Student: The target is a DNA-binding helix-turn-helix protein from Lancefieldella rimae.

Target sequence: MGFSENLEALLVLKNVTQDEIARLSGVTAGAVTGWRKGSLPRKESLKKLCNAFGISEDDLISDTYGLAQKYKSTLSSDEQIKIPLIKVLFDTHGNVKEDSCILISIPAYIAQNRKNLFAFIVEDDGYNLKIPQGVAVVVDPNEKQPKNGSIVAVEVLNYQELSTLWNQKSYVILRTWNEGAKHLMLSPYSHNKNLDDIIIGISDIDSTIEVLGTIIWFQPLKTL

Starting minibinder: GLIREMIEIALLFEIILEKGVKRVKRRAKKRGDTEGLEELIEEVKEKVMKLSFRYLILLLLSQ

The two are predicted to dock like this:
């Protein structure tokens, strides 16, 4: 039972779907359904999960020291905090855009030790396999060096040179961050198969994009 | 509670201000034109501070 409970904790803490677990583990969605019902993964699938999320095998298999027990009080809390919902703050010309001032509530456990969180509404179709367009995403702006594999919110600068690649209705995109020695690669995760990786020389990052921060949560907007 | 949330909003807008100033400077460098740069920076500061104040008021009214 430890694995199934730790897997449920992983889904909540990382805000991931069963389909994403299946893909990251190299198994079918039906296999993940079995895991959630108490079946155990093969060792190779367990290693793939641990590598994908940067966690130990004990985080997933231990009844005593796994994710479900480590975060028991956090996962059982219903406390909310309020954060600003902000639309794009700066256009590609550097002008500040005014927006309606809205606060949204998010689960307090998402914030944990994080500071200065804000949210915006996703308009970009670059990450809709995980994060549907129209939801609020929560951004941690304090991670100045995103880790590889992180989902980042970036504003695309010089959009006139890139406008054919992005809809002019959205200046903020969500992509997977993968920084190598010579190039940064920003990868989509989208139903839109026409989207390609964006490859930026390390020396061109500051002239090409502005990193808003990493995505730590998303949720539907409340009914109006 | 409330004081913590107000501090978090103020610090968020300091981060936003830094990004806005950086963006204005980056644009000036790319164009090779620094005329009026200080005025643009002050404009960003004023707009960000006004936005920050509006969110702080909204937080207070939500109590």
């Amino acid at each position: 039972m430890g694995f199934s409970e730790n897997l449920e904790a992983l889904l909540v803490l990382k805000n991931v779907t069963q389909d994403e677990i299946a893909r990251l583990s190299g198994v079918t969605a039906g296999a993940v359904t079995g895991w959630r019902k108490g079946s155990l993964p093969r060792k190779e699938s367990l290693k793939k999960l641990c590598n994908a999320f940067g966690i130990s095998e004990d985080d997933l298999i231990s009844d005593t020291y796994g994710l479900a027990q480590k975060y028991k009080s956090t996962l059982s809390s219903d406390e909310q905090i309020k954060i600003p919902l902000i639309k794009v703050l700066f256009d590609t010309h550097g002008n500040v855009k005014e927006d309606s001032c809205i606060l949204i509530s998010i689960p307090a456990y998402i914030a944990q030790n994080r500071k200065n969180l804000f949210a915006f509404i996703v308009e970009d179709d670059g990450y809709n396999l995980k994060i549907p367009q129209g939801v609020a995403v929560v951004v941690d702006p304090n991670e100045k060096q995103p880790k590889n594999g992180s989902i980042v919110a970036v504003e695309v600068l010089n959009y006139q040179e890139l406008s054919t690649l992005w809809n002019q209705k959205s200046y903020v995109i969500l992509r997977t961050w993968n920084e190598g020695a010579k190039h940064l690669m920003l990868s989509p995760y989208s139903h839109n198969k026409n989207l390609d990786d964006i490859i930026i020389g390390i020396s061109d990052i500051d002239s090409t994009i502005e990193v808003l921060g990493t995505i730590i949560w998303f949720q539907p907007l409340k009914t109006l | 509670g409330l004081i913590r949330e107000m501090i978090e909003i103020a610090l968020l807008f300091e981060i936003i201000l830094e990004k806005g100033v950086k963006r204005v400077k980056r644009r000036a460098k790319k164009r090779g034109d620094t005329e009026g740069l200080e005025e643009l920076i002050e404009e960003v500061k004023e707009k960000v501070m006004k936005l920050s104040f509006r969110y702080l008021i909204l937080l207070l009214l939500s109590q």

Tutor: Every structure and binding outcome here is a computed prediction, not a measurement.

Student: Could editing the binder's Glu5 to Asp and Lys30 to Pro strengthen binding?

Tutor: No, predicted binding falls, so the start remains the running best. In the first helix, Glu5 hydrogen-bonds to the backbone of target Lys82, and Lys30 to target Asn158. The variant has no reliable placement. Aspartate may be too short, or proline may disrupt the helix.

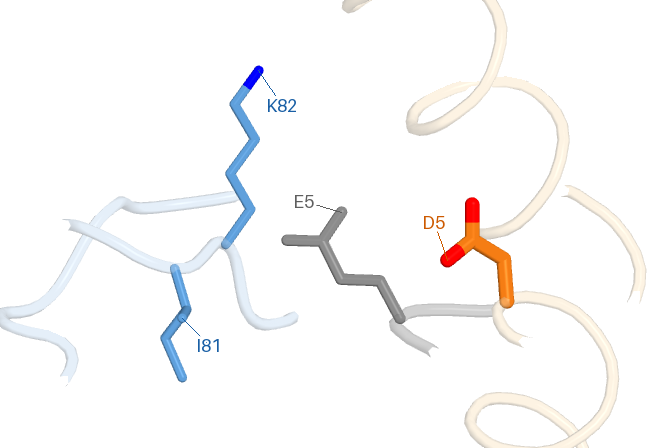
Glu5 to Asp, overlaid on the earlier pose near Ile81 and Lys82, with the old side chain gray, the new orange and target residues blue. Only one of the repeated predictions is pictured each time, with dashes for its possible hydrogen bonds; the text follows the consensus of the predictions, so the two can differ.

Student: Does binding go down after Arg27 to Tyr?

Tutor: Yes, it is predicted to drop, and the edit is discarded. Arg27 rests against target His93, whereas the tyrosine variant cannot be placed confidently. A rigid ring may suit that loop less than a flexible, charged chain.

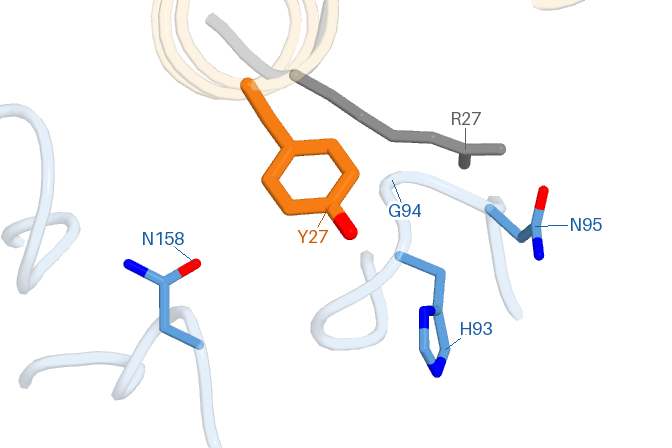
Arg27 to Tyr, overlaid on the earlier pose near target His93, Gly94, Asn95 and Asn158.

Student: True or false: Phe13 to Tyr with Ser62 to Gln changes binding very little.

Tutor: False; modelled binding deteriorates, and neither is kept. Phe13 only grazes target Ile86, while Ser62, in the second helix, grazes target Lys82 and Leu103. No dependable pose emerges, and such faint contacts don't explain why.

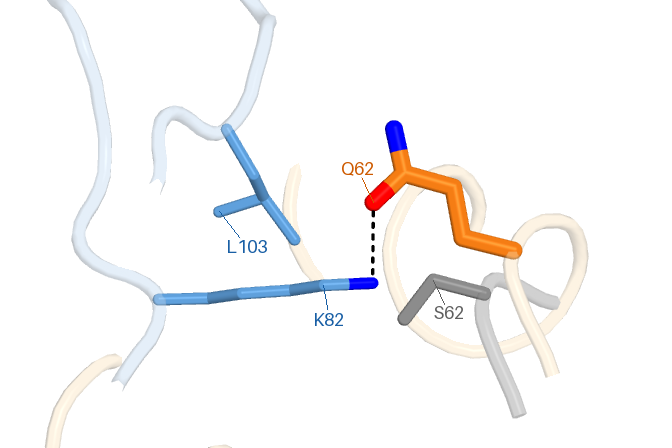
Ser62 to Gln, with target Lys82 and Leu103.

Student: What affinity change is expected from Glu5 to Gln with Lys22 to Arg?

Tutor: A predicted increase, making this the running best. Gln5 preserves the hydrogen bond to the target's Lys82 backbone. Lys22 hardly reaches target Glu210, but Arg22 forms a salt bridge with it. Arginine's broad charged tip plausibly helps, though this round cannot separate the edits.

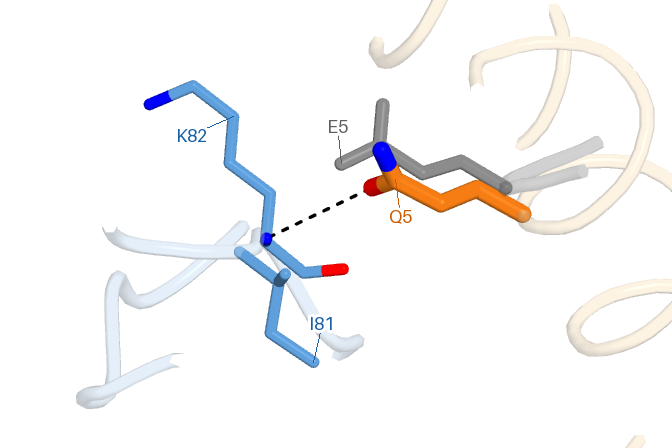
Glu5 to Gln, with target Ile81 and Lys82.

Student: Could Leu11 to Gly boost binding?

Tutor: Yes, predicted binding rises, and Gly11 carries forward. Both residues merely brush target Asn116, and glycine usually destabilizes helices, so the gain has no evident explanation.

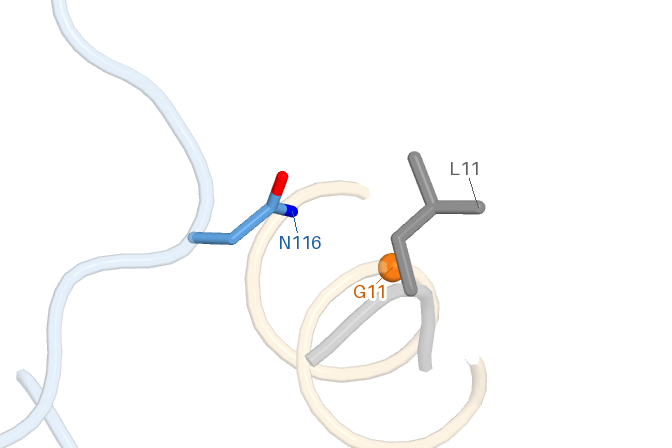
Leu11 to Gly, with target Asn116.

Student: Does Glu8 to Ser weaken binding?

Tutor: No, it goes up in the prediction, and Ser8 joins the running best. Serine gives up glutamate's packing against target Lys115 but still hydrogen-bonds to the target's Asn116 backbone. The binder's Leu12 backbone now bonds to Asn116, replacing the bond from position 8's backbone. A small side chain may let the helix settle closer to this loop.

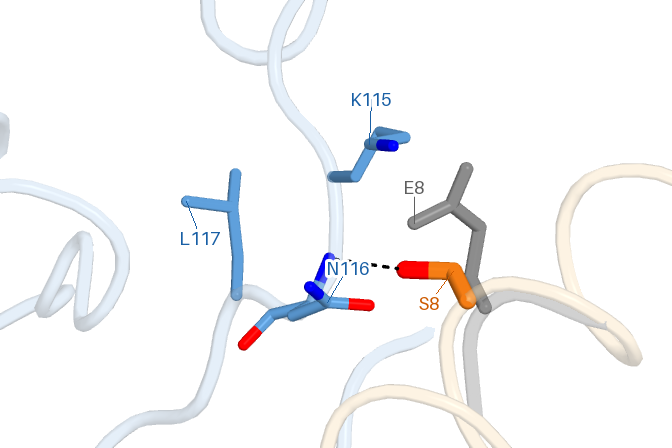
Glu8 to Ser, with target Lys115, Asn116 and Leu117.

Student: True or false: Leu59 to Phe makes little difference.

Tutor: True, as modelled, so leucine stays. Either side chain lies against target Lys82 and Leu103, and the ring finds no new partner. Elsewhere, binder Leu51 loses its packing with target Asp99.

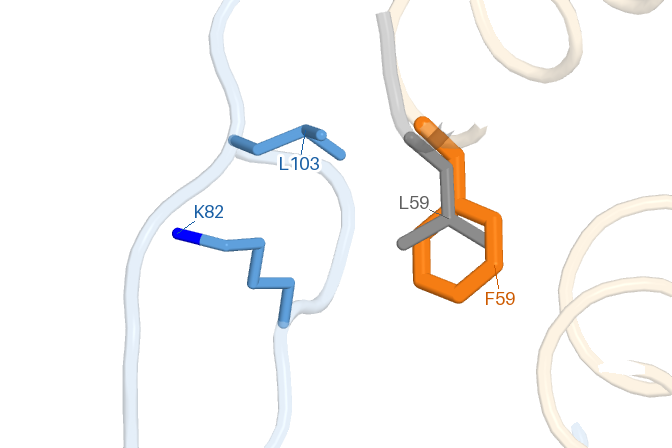
Leu59 to Phe, with target Lys82 and Leu103.

Student: What is expected from Ile7 to Pro, Lys47 to Arg and Leu51 to Gln together?

Tutor: A decrease in predicted affinity, so none is kept. Lys47 and Leu51 pack against target Val96 and Asp99 respectively, while their replacements only skim that loop. Binder Arg27 and Tyr55 also lose hydrogen bonds to target His93 and Asp99. Position 7 grazes target Asn116 either way, but proline could distort the helix. Any of these might contribute.

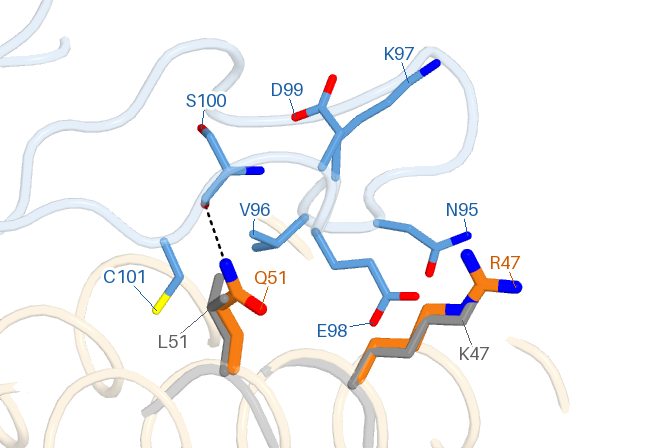
Leu51 to Gln and Lys47 to Arg, with the target stretch from Asn95 to Cys101.

Student: Could Arg23 to His improve binding?

Tutor: No, predicted binding stays level, and arginine remains. Histidine keeps the packing on target Phe90 and replaces the salt bridge to target Glu155 with a hydrogen bond. Contacts with target Gly94 and Tyr171 disappear, which suggests they are dispensable.

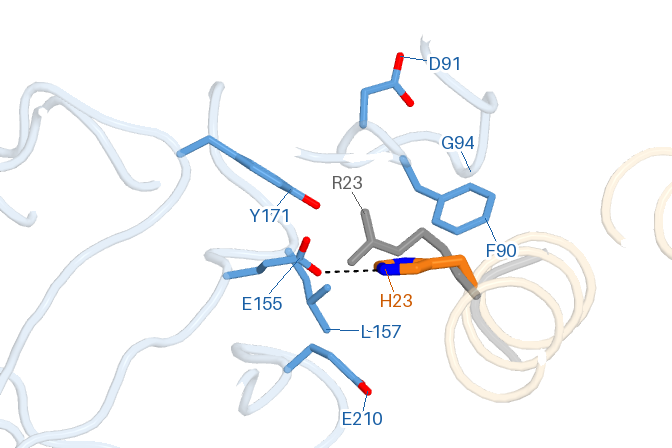
Arg23 to His, with target residues including Phe90, Gly94, Glu155 and Tyr171.

Student: Does binding fall with Ile16 to Phe, Lys19 to Ile and Val48 to Ile?

Tutor: No, it is predicted to rise, and all three enter the running best. Ile16 touches target Leu89 and Phe90; Phe16 reaches Ile86, Leu89 and Phe118. Ile19 surrenders lysine's salt bridge to target Glu210 and hydrogen bond to the Val211 backbone, packing against Phe90 and Glu210. Position 48 stays peripheral, and binder Leu51 and Tyr55 lose contact with target Asp99. Better hydrophobic coverage may outweigh the losses, but no single edit can claim the credit.

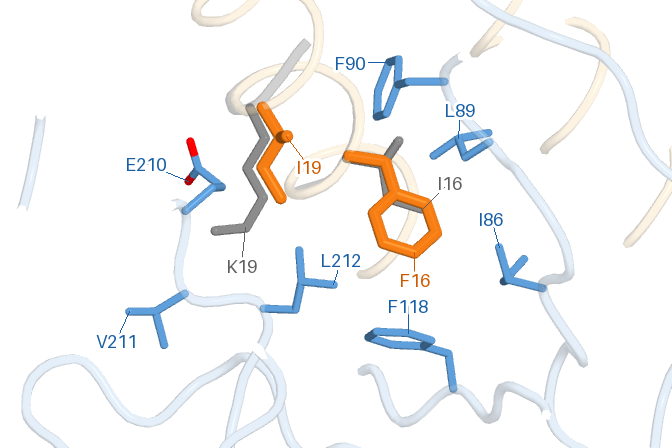
Ile16 to Phe and Lys19 to Ile, with target residues including Ile86, Leu89, Phe90, Phe118 and Glu210.

Student: True or false: Glu42 to Gln leaves binding much as it is.

Tutor: True, by the prediction, and the edit is not adopted. Neither residue makes lasting contact with the target, which probably explains why the charge matters so little.

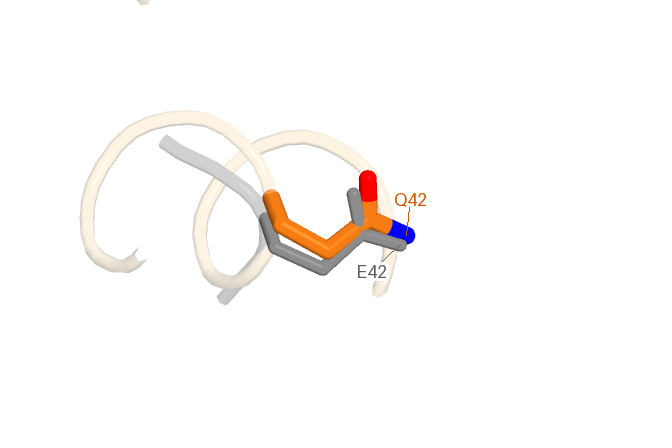
Glu42 to Gln, with no target residue close enough to draw.

Student: What is the expected affinity change for Leu59 to Phe on the present running best?

Tutor: None to speak of is predicted, so Leu59 stays. Both residues again pack against target Lys82 and Leu103. The binder's Ser8 backbone gains a hydrogen bond to target Asn116, without apparent benefit.

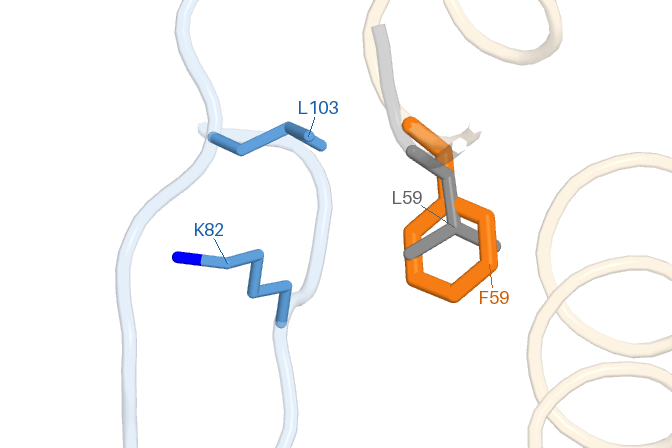
Leu59 to Phe, beside target Lys82 and Leu103.

Student: Could Ile7 to Val, Leu12 to Ala and Arg22 to Ile boost binding?

Tutor: No, predicted binding drops sharply, and all are discarded. Leu12 nestles among target Pro84, Asn116 and Phe118, but alanine reaches only Asn116. Ile22 loses the salt bridge to target Glu210, while position 7 remains marginal. Binder Ile9 leaves target Pro84 as Phe13 moves onto Pro84 and Ile86. The lost hydrophobic filling and charge pairing are both plausible causes.

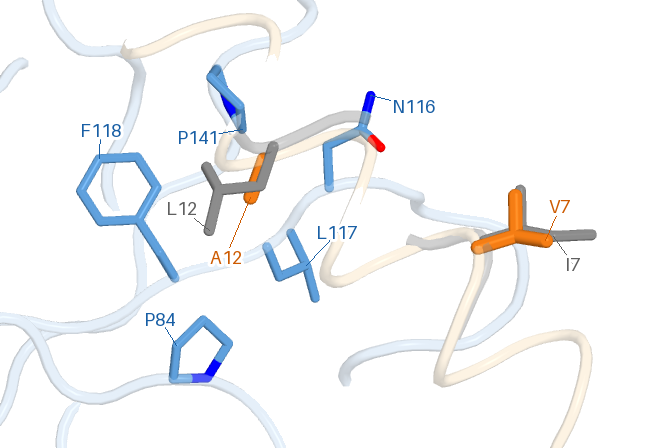
Leu12 to Ala and Ile7 to Val, with target residues including Pro84, Asn116 and Phe118.

Student: Is binding reduced by Gln5 to Ala with Val44 to Asp?

Tutor: Yes, modelled binding declines, so the running best stands. Alanine loses glutamine's packing on target Ile81 and its bond to the Lys82 backbone. Val44 lies against target Val96, whereas aspartate only brushes Phe90; a charge probably suits this greasy spot poorly. Binder Arg27 and Leu59 also lose packing, although Arg4 gains a bond to the target's Gln112 backbone.

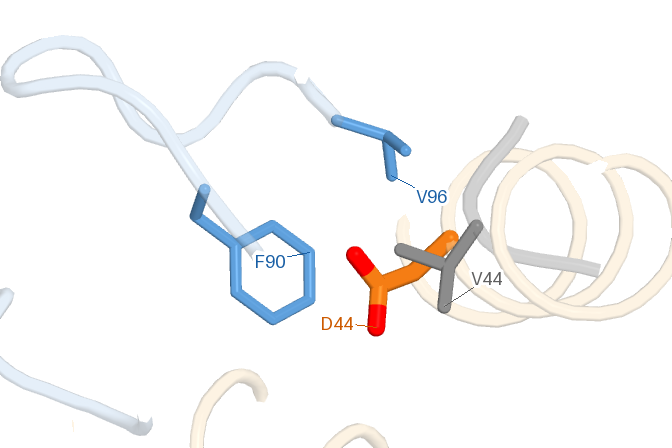
Val44 to Asp, with target Phe90 and Val96.

Student: True or false: Phe16 to Ile, Ile19 to Arg and Arg23 to His together change little.

Tutor: True; predicted binding is similar, and none carries forward. Ile16 trades the ring's contacts for target Val88, while binder Phe13 picks up target Ile86. Arg19 leaves target Phe90, bonds to the Val88 backbone and packs against Glu210 and Leu212. His23 again holds target Phe90 and Glu155. The new contacts may offset the lost ones.

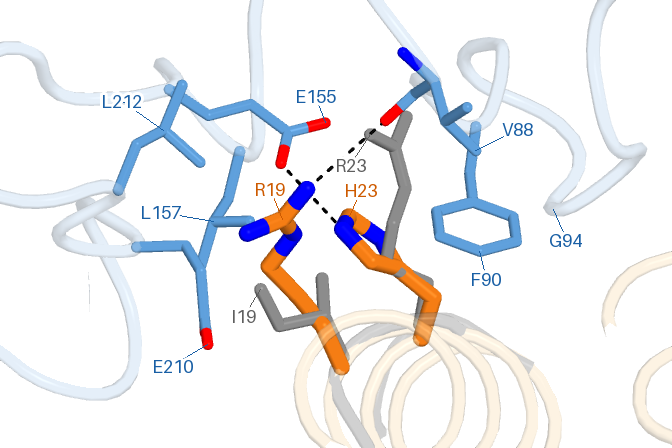
Arg23 to His and Ile19 to Arg, with target residues including Val88, Phe90, Glu155, Glu210 and Leu212.

Student: What is expected from Ser8 to Phe, Ile9 to Trp and Ser62 to Thr?

Tutor: A large predicted decrease in affinity, so none is kept. Ser8 now only skims the target's Arg114 to Asn116 loop, whereas Phe8 packs on Ile81 and bonds backbone to backbone with Asn116. Trp9 retains isoleucine's contact with target Pro84 and adds a bond to the Lys82 backbone. Position 62 touches target Lys82 either way. These contacts don't explain the drop, though neighboring bulky rings might strain the fit.

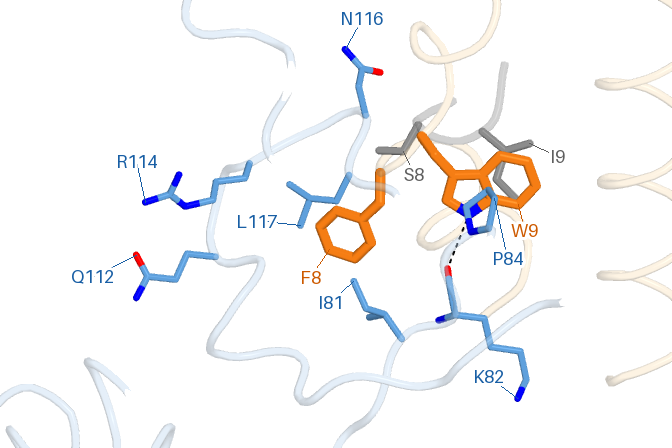
Ile9 to Trp and Ser8 to Phe, with target residues including Ile81, Lys82, Pro84 and Asn116.

Student: Which design comes out best overall?

Tutor: The one from round ten, with a confidently modelled interface and far better predicted binding than the start. It carries Gln5, Ser8, Gly11, Phe16, Ile19, Arg22 and Ile48.

Its sequence is: GLIRQMISIAGLFEIFLEIGVRRVKRRAKKRGDTEGLEELIEEVKEKIMKLSFRYLILLLLSQ

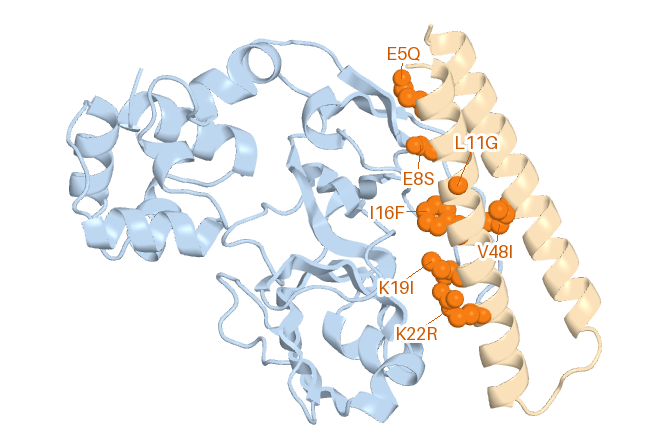
The final complex, with the target pale blue, the binder pale orange and side chains that differ from the start as orange spheres.

Student: What does this target want from a binder?

Tutor: The predictions favor a hydrophobic face on the first helix: binder Ile9, Leu12, Ile15, Phe16 and Ile19 covering target Pro84, Ile86, Leu89, Phe90, Phe118 and Pro141, though isoleucine at 16 and arginine at 19 are tolerated in combination with His23. Polar residues flank that face, with Gln5 bonding to the target's Lys82 backbone, a small serine at 8, Arg22 and Arg26 pairing with target Glu210, arginine or histidine at 23 meeting target Glu155, and Arg27 against target His93.

On the second helix, they favor Val44 and Lys47 against target Val96, and Arg54, Tyr55, Leu58 and Leu59 along target Cys101 to Leu103, with Tyr55 also bonding to the target's backbone. Phenylalanine at 59 adds no predicted benefit.

They disfavor tyrosine at 27. On the less certain evidence of combined edits, they also argue against prolines in the first helix, shortening positions 5 or 12, removing the charge at 22, adding one at 44, and placing bulky rings at both 8 and 9.